# Editing an antibody Fv against Redoxin

The target was Redoxin from Pseudomonadota: MADFHGRVILLNLWATWCPPRREEMPSLDRLNAKRGGPDFEVVALSIDRDPDLVKPFYQDFGIRTLKHYVDPTTKVSDTLRAPGVPTTLLIDQEGREIGRAMEPAAWDGPQVEALIDGALLYPSVRDSK

Starting Fv, with VH and VL each numbered sequentially: VH: QVQLVQSGAEVKKPGSSVKVSCKASGYTFDDDAISWVRQAPGQGLEYLGIIIKEYNYINYNEKFKGRVTITADKSTSTAYMELSSLRSEDTAVYYCARAPRDDSIYGFQIDVWGQGTMVTVSS VL: DVVMTQSPLSLPVTLGQPASISCRSSQSLLFIKGGHLLYWFQQRPGQSPRRLIYKASNRDSGVPDRFSGSGSGTDFTLKISRVEAEDVGVYYCMQSMQWPYTFGQGTKLEIK

Co-folded model of the target and the binder:
Amino acid sequence: MADFHGRVILLNLWATWCPPRREEMPSLDRLNAKRGGPDFEVVALSIDRDPDLVKPFYQDFGIRTLKHYVDPTTKVSDTLRAPGVPTTLLIDQEGREIGRAMEPAAWDGPQVEALIDGALLYPSVRDSK
Amino acid sequence: QVQLVQSGAEVKKPGSSVKVSCKASGYTFDDDAISWVRQAPGQGLEYLGIIIKEYNYINYNEKFKGRVTITADKSTSTAYMELSSLRSEDTAVYYCARAPRDDSIYGFQIDVWGQGTMVTVSS
Amino acid sequence: DVVMTQSPLSLPVTLGQPASISCRSSQSLLFIKGGHLLYWFQQRPGQSPRRLIYKASNRDSGVPDRFSGSGSGTDFTLKISRVEAEDVGVYYCMQSMQWPYTFGQGTKLEIK
């Protein structure tokens, strides 16, 4: 988490074996292509036990901008108290969780962009769960 | 030999709950998913949910969300499905099924079925 | 949900004759690595289902070679080249492309 200080992070916990909607991972990639930069990143963190499954998945589903992040021991997801996958967290520039969703979504829509814009403009504002 | 043995038939009153067990043998229980499917009399097959035991991941058919609970006990190689707030329309045979992981399709597919458990809901 | 439609729903067949069962999905079942996420199950009277065909065309272990699966996209077929008495039962197709996984209505095969 310290590696992401100074950026708003949309953290998505996922696995290749989770029955994907064909659209969720590509929508995260499209969001990252559109909004990723020095102030925002989509971090897709795989909990697959075999992290070598992620790159073939990216190739097969046309994922172009998401980086290869893995948590094969689930240390990060346990620290974030994620009950399973998918789990998506919005994290502010200081590493604080300001929201989470535990259902798949289409992540490249205007409602998600509005949440990102809000987090970038008001870095001390956060939602309670 | 892969085998799934389910608990016996049950007769229940409307508004109560039923818990069906599914004991697996002949394979490594933790490696594969368990699916739950039901069949009402004279009707087809309907998916209730799937549990992927390795990650405690559970997905429910939205039709049953809030009434169905799926669990597993790795120490006894047994999966459970509990359906609450029973109605007469829930009268059906309930099946568990093994769903091994297939990395070539990034998913789980049913290969072996339990014998089924008849649940009858009547007043 | 993906709707799976079988035809016919009832199939009387003379012993030794071929049988053909159609399954159509409301959307493509073609997986990006090739192959189709379509499965066939047989349910004999009073028994639980048994898998016959996986990924549209692959025969399961112990399934007689008179059973074959074919098709692509949204249209799939199970064929029995010579119906035997033991083939009586209901046949279901199932898709695993999109959650929730869904079944066809079933085709009841009977001997005339």

All structures and effects on binding described here were computed rather than measured.

## Round 1: VH p.Asp103Lys

With VH p.Asp103Lys, in CDR-H3, the modelled interface improved. Both aspartate and lysine rested against target Leu53. Nearby, the VH Ile105 backbone gained a hydrogen bond to target Arg22 and VH Tyr106 gained one to the backbone of target Pro56, while VL Met97 lost contact with Arg22. The longer, positive side chain may have helped the loop settle, and this variant became the parent.

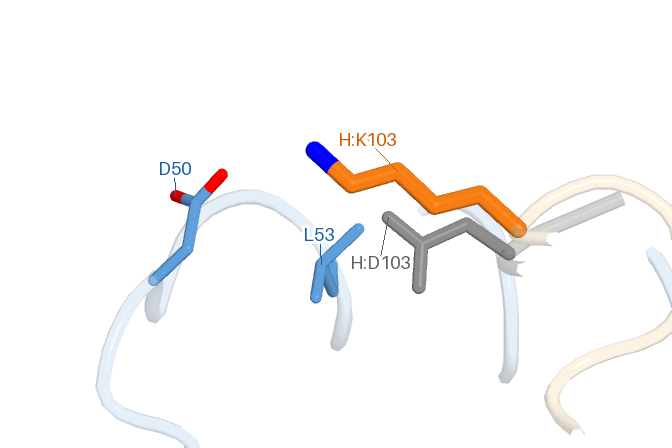
VH p.Asp103Lys, with the old side chain in gray, the new one in orange, and target Asp50 and Leu53 in blue. Each close-up shows one of several predicted models, with close polar atoms joined by dashes; the text counts only contacts that most of the models share.

## Round 2: VH p.Gly107Thr

Predicted affinity was far lower after VH p.Gly107Thr, and the parent was kept. This CDR-H3 glycine had only grazed target Trp17 and Arg22. The variant could not be placed reliably on the target, so its contacts were unknown. Threonine branches close to the backbone, which may have suited this loop poorly.

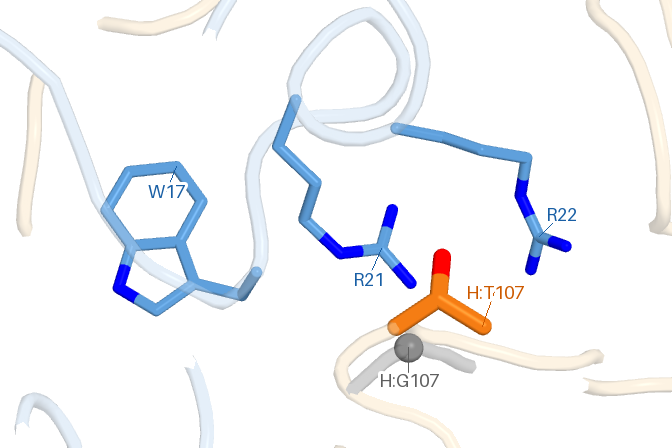
VH p.Gly107Thr with target Trp17, Arg21 and Arg22.

## Round 3: VL p.Leu37Asn

The CDR-L1 edit VL p.Leu37Asn was expected to hurt binding and was dropped. Leucine had made only marginal contact with target Arg22, yet with asparagine no dependable binding orientation emerged. The contacts did not explain this, although a polar amide might support the surrounding loops less well than a hydrophobic side chain.

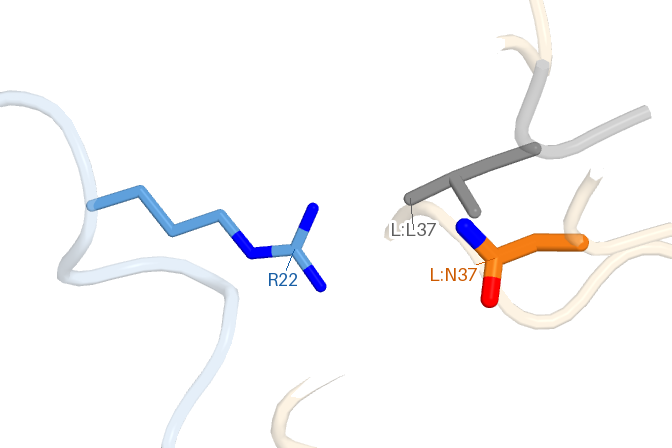
VL p.Leu37Asn with target Arg22.

## Round 4: VH p.Glu54Trp

The modelled interface deteriorated with VH p.Glu54Trp, in CDR-H2. Glutamate had held target Arg49 through packing, a salt bridge and a backbone hydrogen bond, whereas tryptophan kept only the packing. VH Tyr55 also lost a hydrogen bond to target Trp17, and VL Phe31 parted from target Phe61. New contacts, including VL Trp99 against target Pro19, apparently could not make up for these losses. The parent stood.

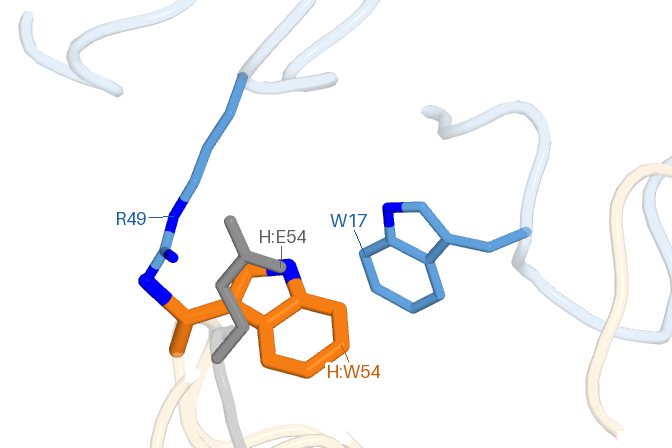
VH p.Glu54Trp with target Trp17 and Arg49.

## Round 5: VL p.Gln98Glu

VL p.Gln98Glu, in CDR-L3, left predicted affinity about the same and was not adopted. Glutamine had scarcely reached target Glu23, and glutamate put a negative charge close to that acidic residue. Like charges repel, but water may have screened this pair at the edge of the interface.

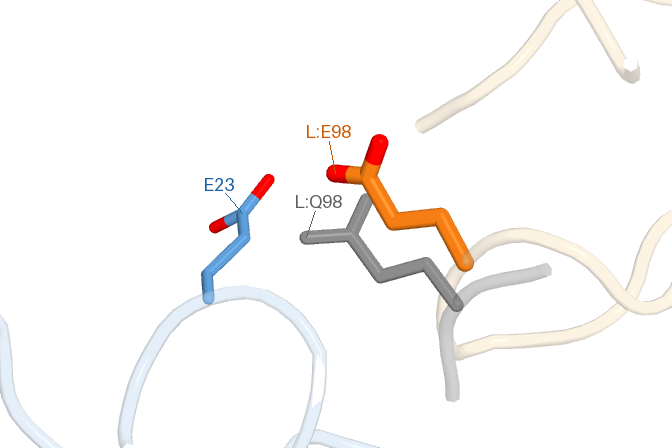
VL p.Gln98Glu with target Glu23.

## Round 6: VH p.Arg101Leu

Predicted affinity was higher with VH p.Arg101Leu, which was carried forward. At this CDR-H3 position, both side chains only brushed target Trp17 and Leu53. Along the loop, the VH Tyr106 backbone gained a hydrogen bond to target Arg21 as VH Ile105 lost its bond to target Arg22. That exchange did not clearly explain the gain, but leucine may have been easier than a charged arginine to accommodate beside nonpolar residues.

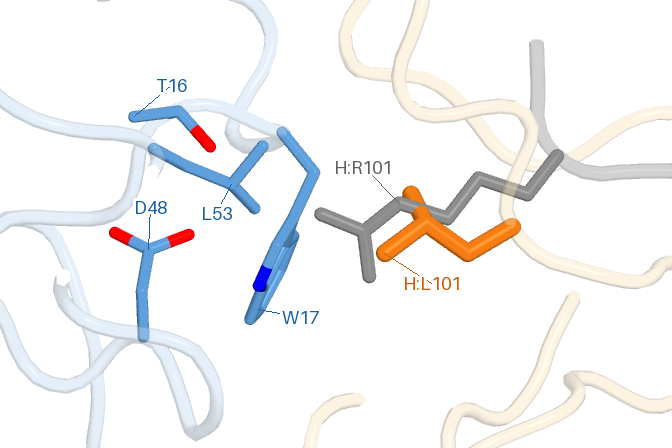
VH p.Arg101Leu with target Thr16, Trp17, Asp48 and Leu53.

## Round 7: VH p.Asp31Leu + VH p.Tyr106Gly

Together, VH p.Asp31Leu + VH p.Tyr106Gly were expected to hurt binding severely, and neither was kept. VH Asp31, in CDR-H1, had made only glancing contact with target Arg49. VH Tyr106, in CDR-H3, had lain against target Thr16, Phe57 and Phe61, with hydrogen bonds to Asp60, the Phe57 backbone and, through its own backbone, Arg21. The variant gave no trustworthy model of the complex. Losing the tyrosine seemed the likelier cause, but this round could not separate the edits.

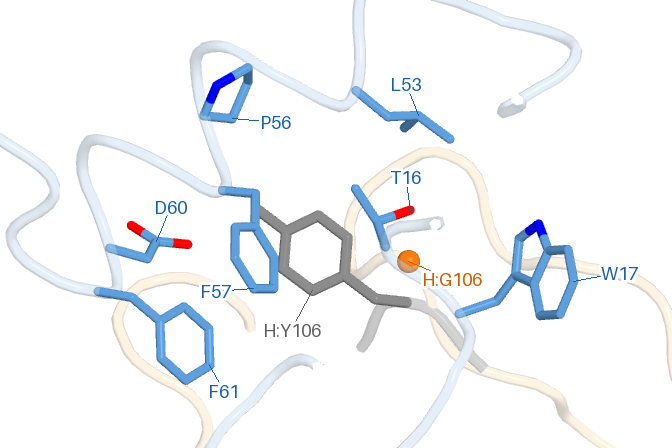
VH p.Tyr106Gly with target residues including Thr16, Phe57, Asp60 and Phe61.

## Round 8: VH p.Phe108Leu

VH p.Phe108Leu, in CDR-H3, gave lower predicted affinity than the parent and was set aside. The phenyl ring had packed against target Trp17, which leucine hardly reached. VH Leu101 now leaned on Trp17, while VH Glu54 lost its backbone hydrogen bond to target Arg49. Hydrophobicity alone seemed insufficient here, perhaps because a broad ring covers tryptophan better.

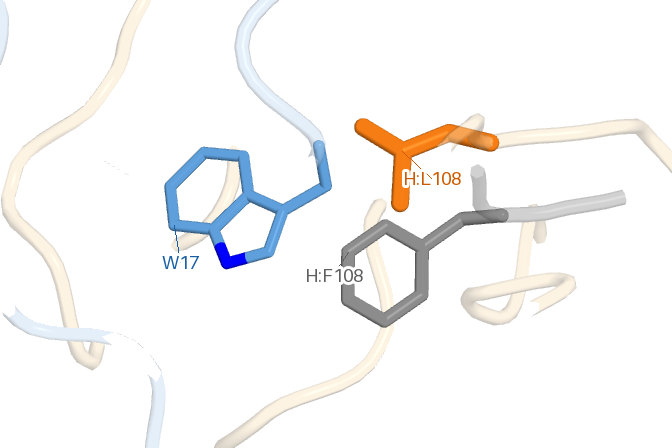
VH p.Phe108Leu with target Trp17.

## Round 9: VH p.Tyr106Val

With VH p.Tyr106Val, predicted affinity was much lower, so the parent remained. The variant's position on the target was too uncertain to assign contacts. Valine has neither the ring that had met target Phe57 and Phe61 nor a hydroxyl to offer Asp60. Replacing this tyrosine was thus enough by itself to cause a large predicted loss.

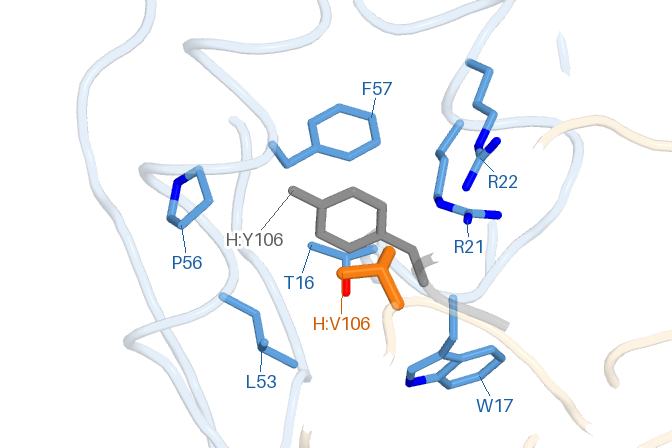
VH p.Tyr106Val with target residues including Thr16, Arg21, Pro56 and Phe57.

## Round 10: VH p.Gly107Gln + VL p.Gly35His

The modelled interface improved greatly with VH p.Gly107Gln + VL p.Gly35His, and both edits entered the parent. VH Gly107 had lightly touched target Trp17, while glutamine made no persistent target contact. Neither glycine nor histidine made one at VL position 35, in CDR-L1.

Direct contacts therefore did not explain the gain, and neither edit could be credited alone. Replacing glycine can stiffen a loop in a useful shape, although threonine's result in round 2 showed that not every side chain would serve at VH position 107.

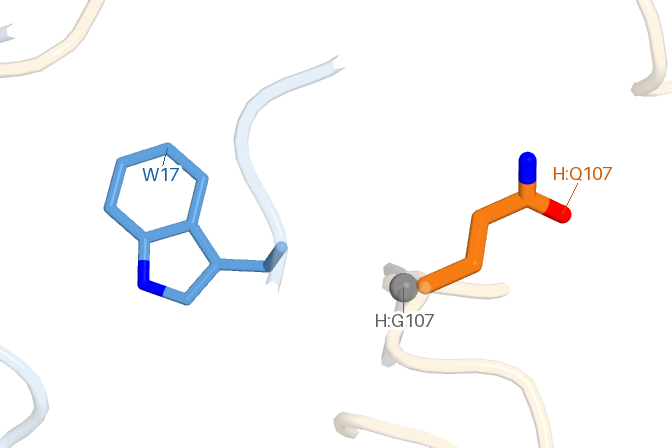
VH p.Gly107Gln with target Trp17.

## Round 11: VH p.Tyr106Ile

VH p.Tyr106Ile made the modelled interface deteriorate sharply and was rejected. Isoleucine still met target Thr16 and Phe57 and also reached Trp17. However, it lost tyrosine's packing against target Asp60 and Phe61, along with the hydrogen bonds to Arg21, Asp60 and the backbones of Pro56 and Phe57. VL Lys33 also stopped packing against Asp60. This helical patch appeared to need both the reach of the ring and its polar tip.

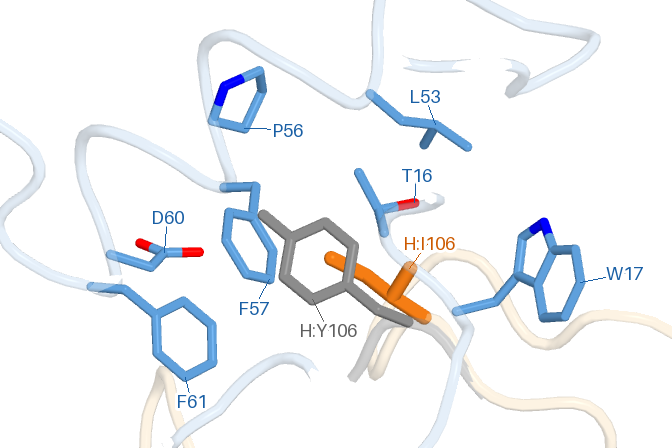
VH p.Tyr106Ile with target residues including Thr16, Trp17, Phe57, Asp60 and Phe61.

## Round 12: VH p.Tyr106Met + VL p.Lys33Asn

Predicted affinity was far lower for VH p.Tyr106Met + VL p.Lys33Asn, leaving the parent in place. Methionine lay against target Thr16, Pro56 and Phe57 but reproduced none of tyrosine's hydrogen bonds. In CDR-L1, VL Lys33 had formed a salt bridge with target Asp60, which the shorter, neutral asparagine only skimmed. Each edit removed a partner of Asp60, so both may have contributed.

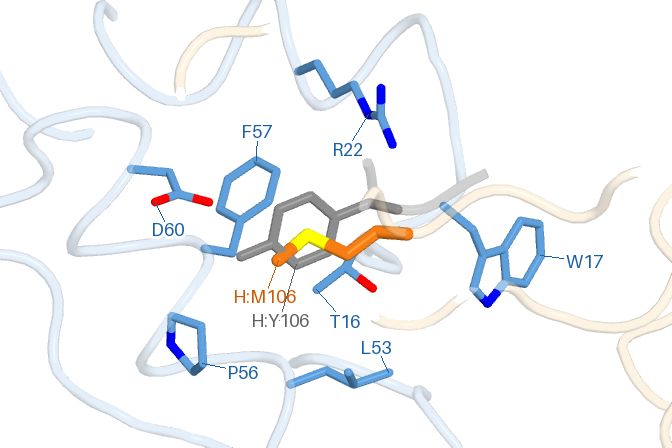
VH p.Tyr106Met with target residues including Thr16, Pro56, Phe57 and Asp60.

## Round 13: VH p.Phe108Glu

VH p.Phe108Glu was expected to hurt binding greatly and was discarded. Close packing against target Trp17 gave way to a faint touch, though VH Tyr57 gained contact with target Pro19 and the VL Met97 backbone bonded to target Arg22. Like leucine, glutamate gave up the aromatic contact, and it probably paid a further penalty for bringing charge into nonpolar surroundings.

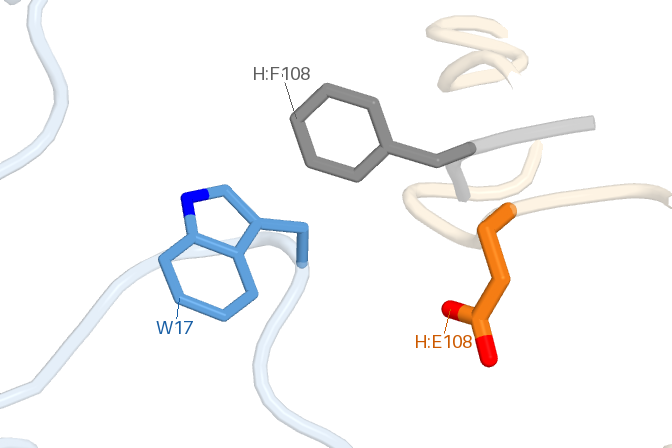
VH p.Phe108Glu with target Trp17.

## Round 14: VL p.Phe31Gly

After VL p.Phe31Gly, in CDR-L1, the modelled interface deteriorated, and the parent was retained. Phenylalanine had rested against target Arg22 and Phe61, whereas glycine had no lasting contact. The ring probably supplied useful packing across this pair of helical residues.

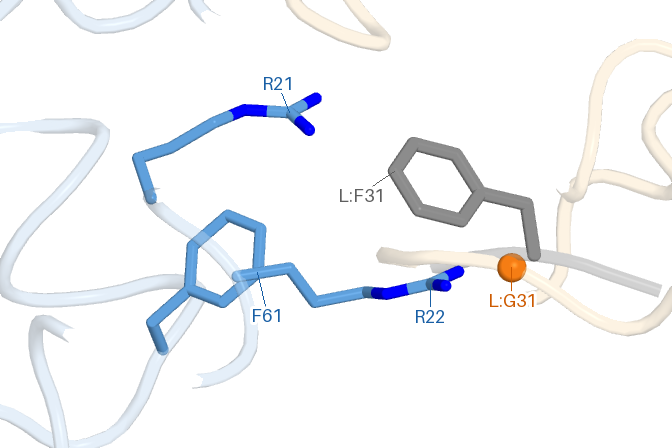
VL p.Phe31Gly with target Arg21, Arg22 and Phe61.

## Round 15: VH p.Glu54Ala + VH p.Tyr57Ile

The CDR-H2 pair VH p.Glu54Ala + VH p.Tyr57Ile lowered predicted affinity and was not kept. Alanine still touched target Arg49 but could not form the salt bridge, while isoleucine preserved contact with target Trp17. Elsewhere, VH Leu101 gained packing against Trp17, and VH Tyr106 lost its backbone hydrogen bond to target Arg21. The missing salt bridge was a plausible cause, as in round 4, but either edit could have mattered.

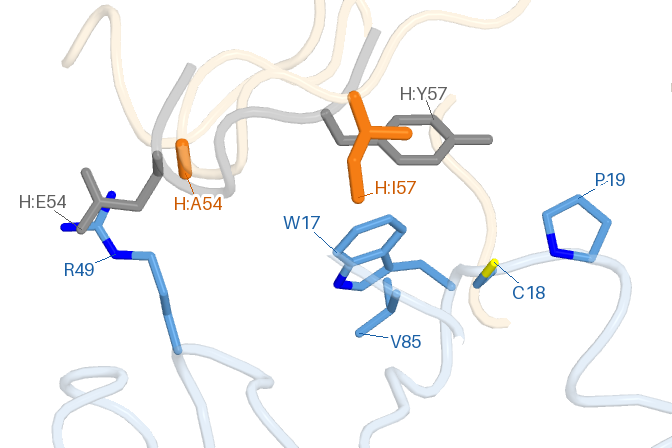
VH p.Glu54Ala + VH p.Tyr57Ile with target Trp17, Cys18, Pro19, Arg49 and Val85.

## The final design and what the target favored

The best design was the parent established in round 10: VH: QVQLVQSGAEVKKPGSSVKVSCKASGYTFDDDAISWVRQAPGQGLEYLGIIIKEYNYINYNEKFKGRVTITADKSTSTAYMELSSLRSEDTAVYYCARAPLDKSIYQFQIDVWGQGTMVTVSS VL: DVVMTQSPLSLPVTLGQPASISCRSSQSLLFIKGHHLLYWFQQRPGQSPRRLIYKASNRDSGVPDRFSGSGSGTDFTLKISRVEAEDVGVYYCMQSMQWPYTFGQGTKLEIK

It carried VH p.Arg101Leu + VH p.Asp103Lys + VH p.Gly107Gln + VL p.Gly35His, and its predicted affinity was far higher than that of the starting Fv. In its confidently modelled interface, VH Lys103 formed a salt bridge with target Asp50, suggesting another reason why the charge reversal had helped.

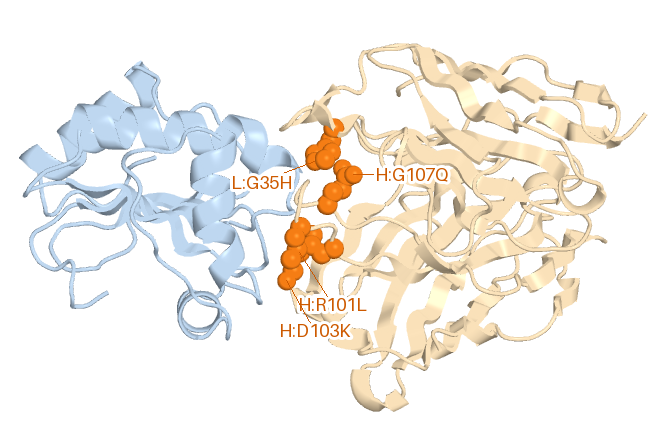
The whole final complex, with the target in pale blue, the binder in pale orange, and side chains that differ from the start as orange spheres.

The predictions favored a binder anchored by aromatic side chains. VH Tyr106 combined packing and hydrogen bonds along the target helix from Pro56 to Phe61, VH Phe108 covered target Trp17, and VL Phe31 spanned target Arg22 and Phe61. VH Ile52, Tyr55 and Tyr57 added packing around Trp17, as VL Ile32 did at Asp60 and Phe61, though none was varied alone.

Around these anchors, the predictions favored complementary charges: VH Glu54 for target Arg49, VH Lys103 for target Asp50 and, less certainly, VL Lys33 for target Asp60. Where direct contact was sparse, they preferred leucine at VH 101 and VL 37, and VH Gln107 together with VL His35. The changes to avoid were nonaromatic replacements of the anchors, loss of the salt bridges, threonine at VH 107 and asparagine at VL 37.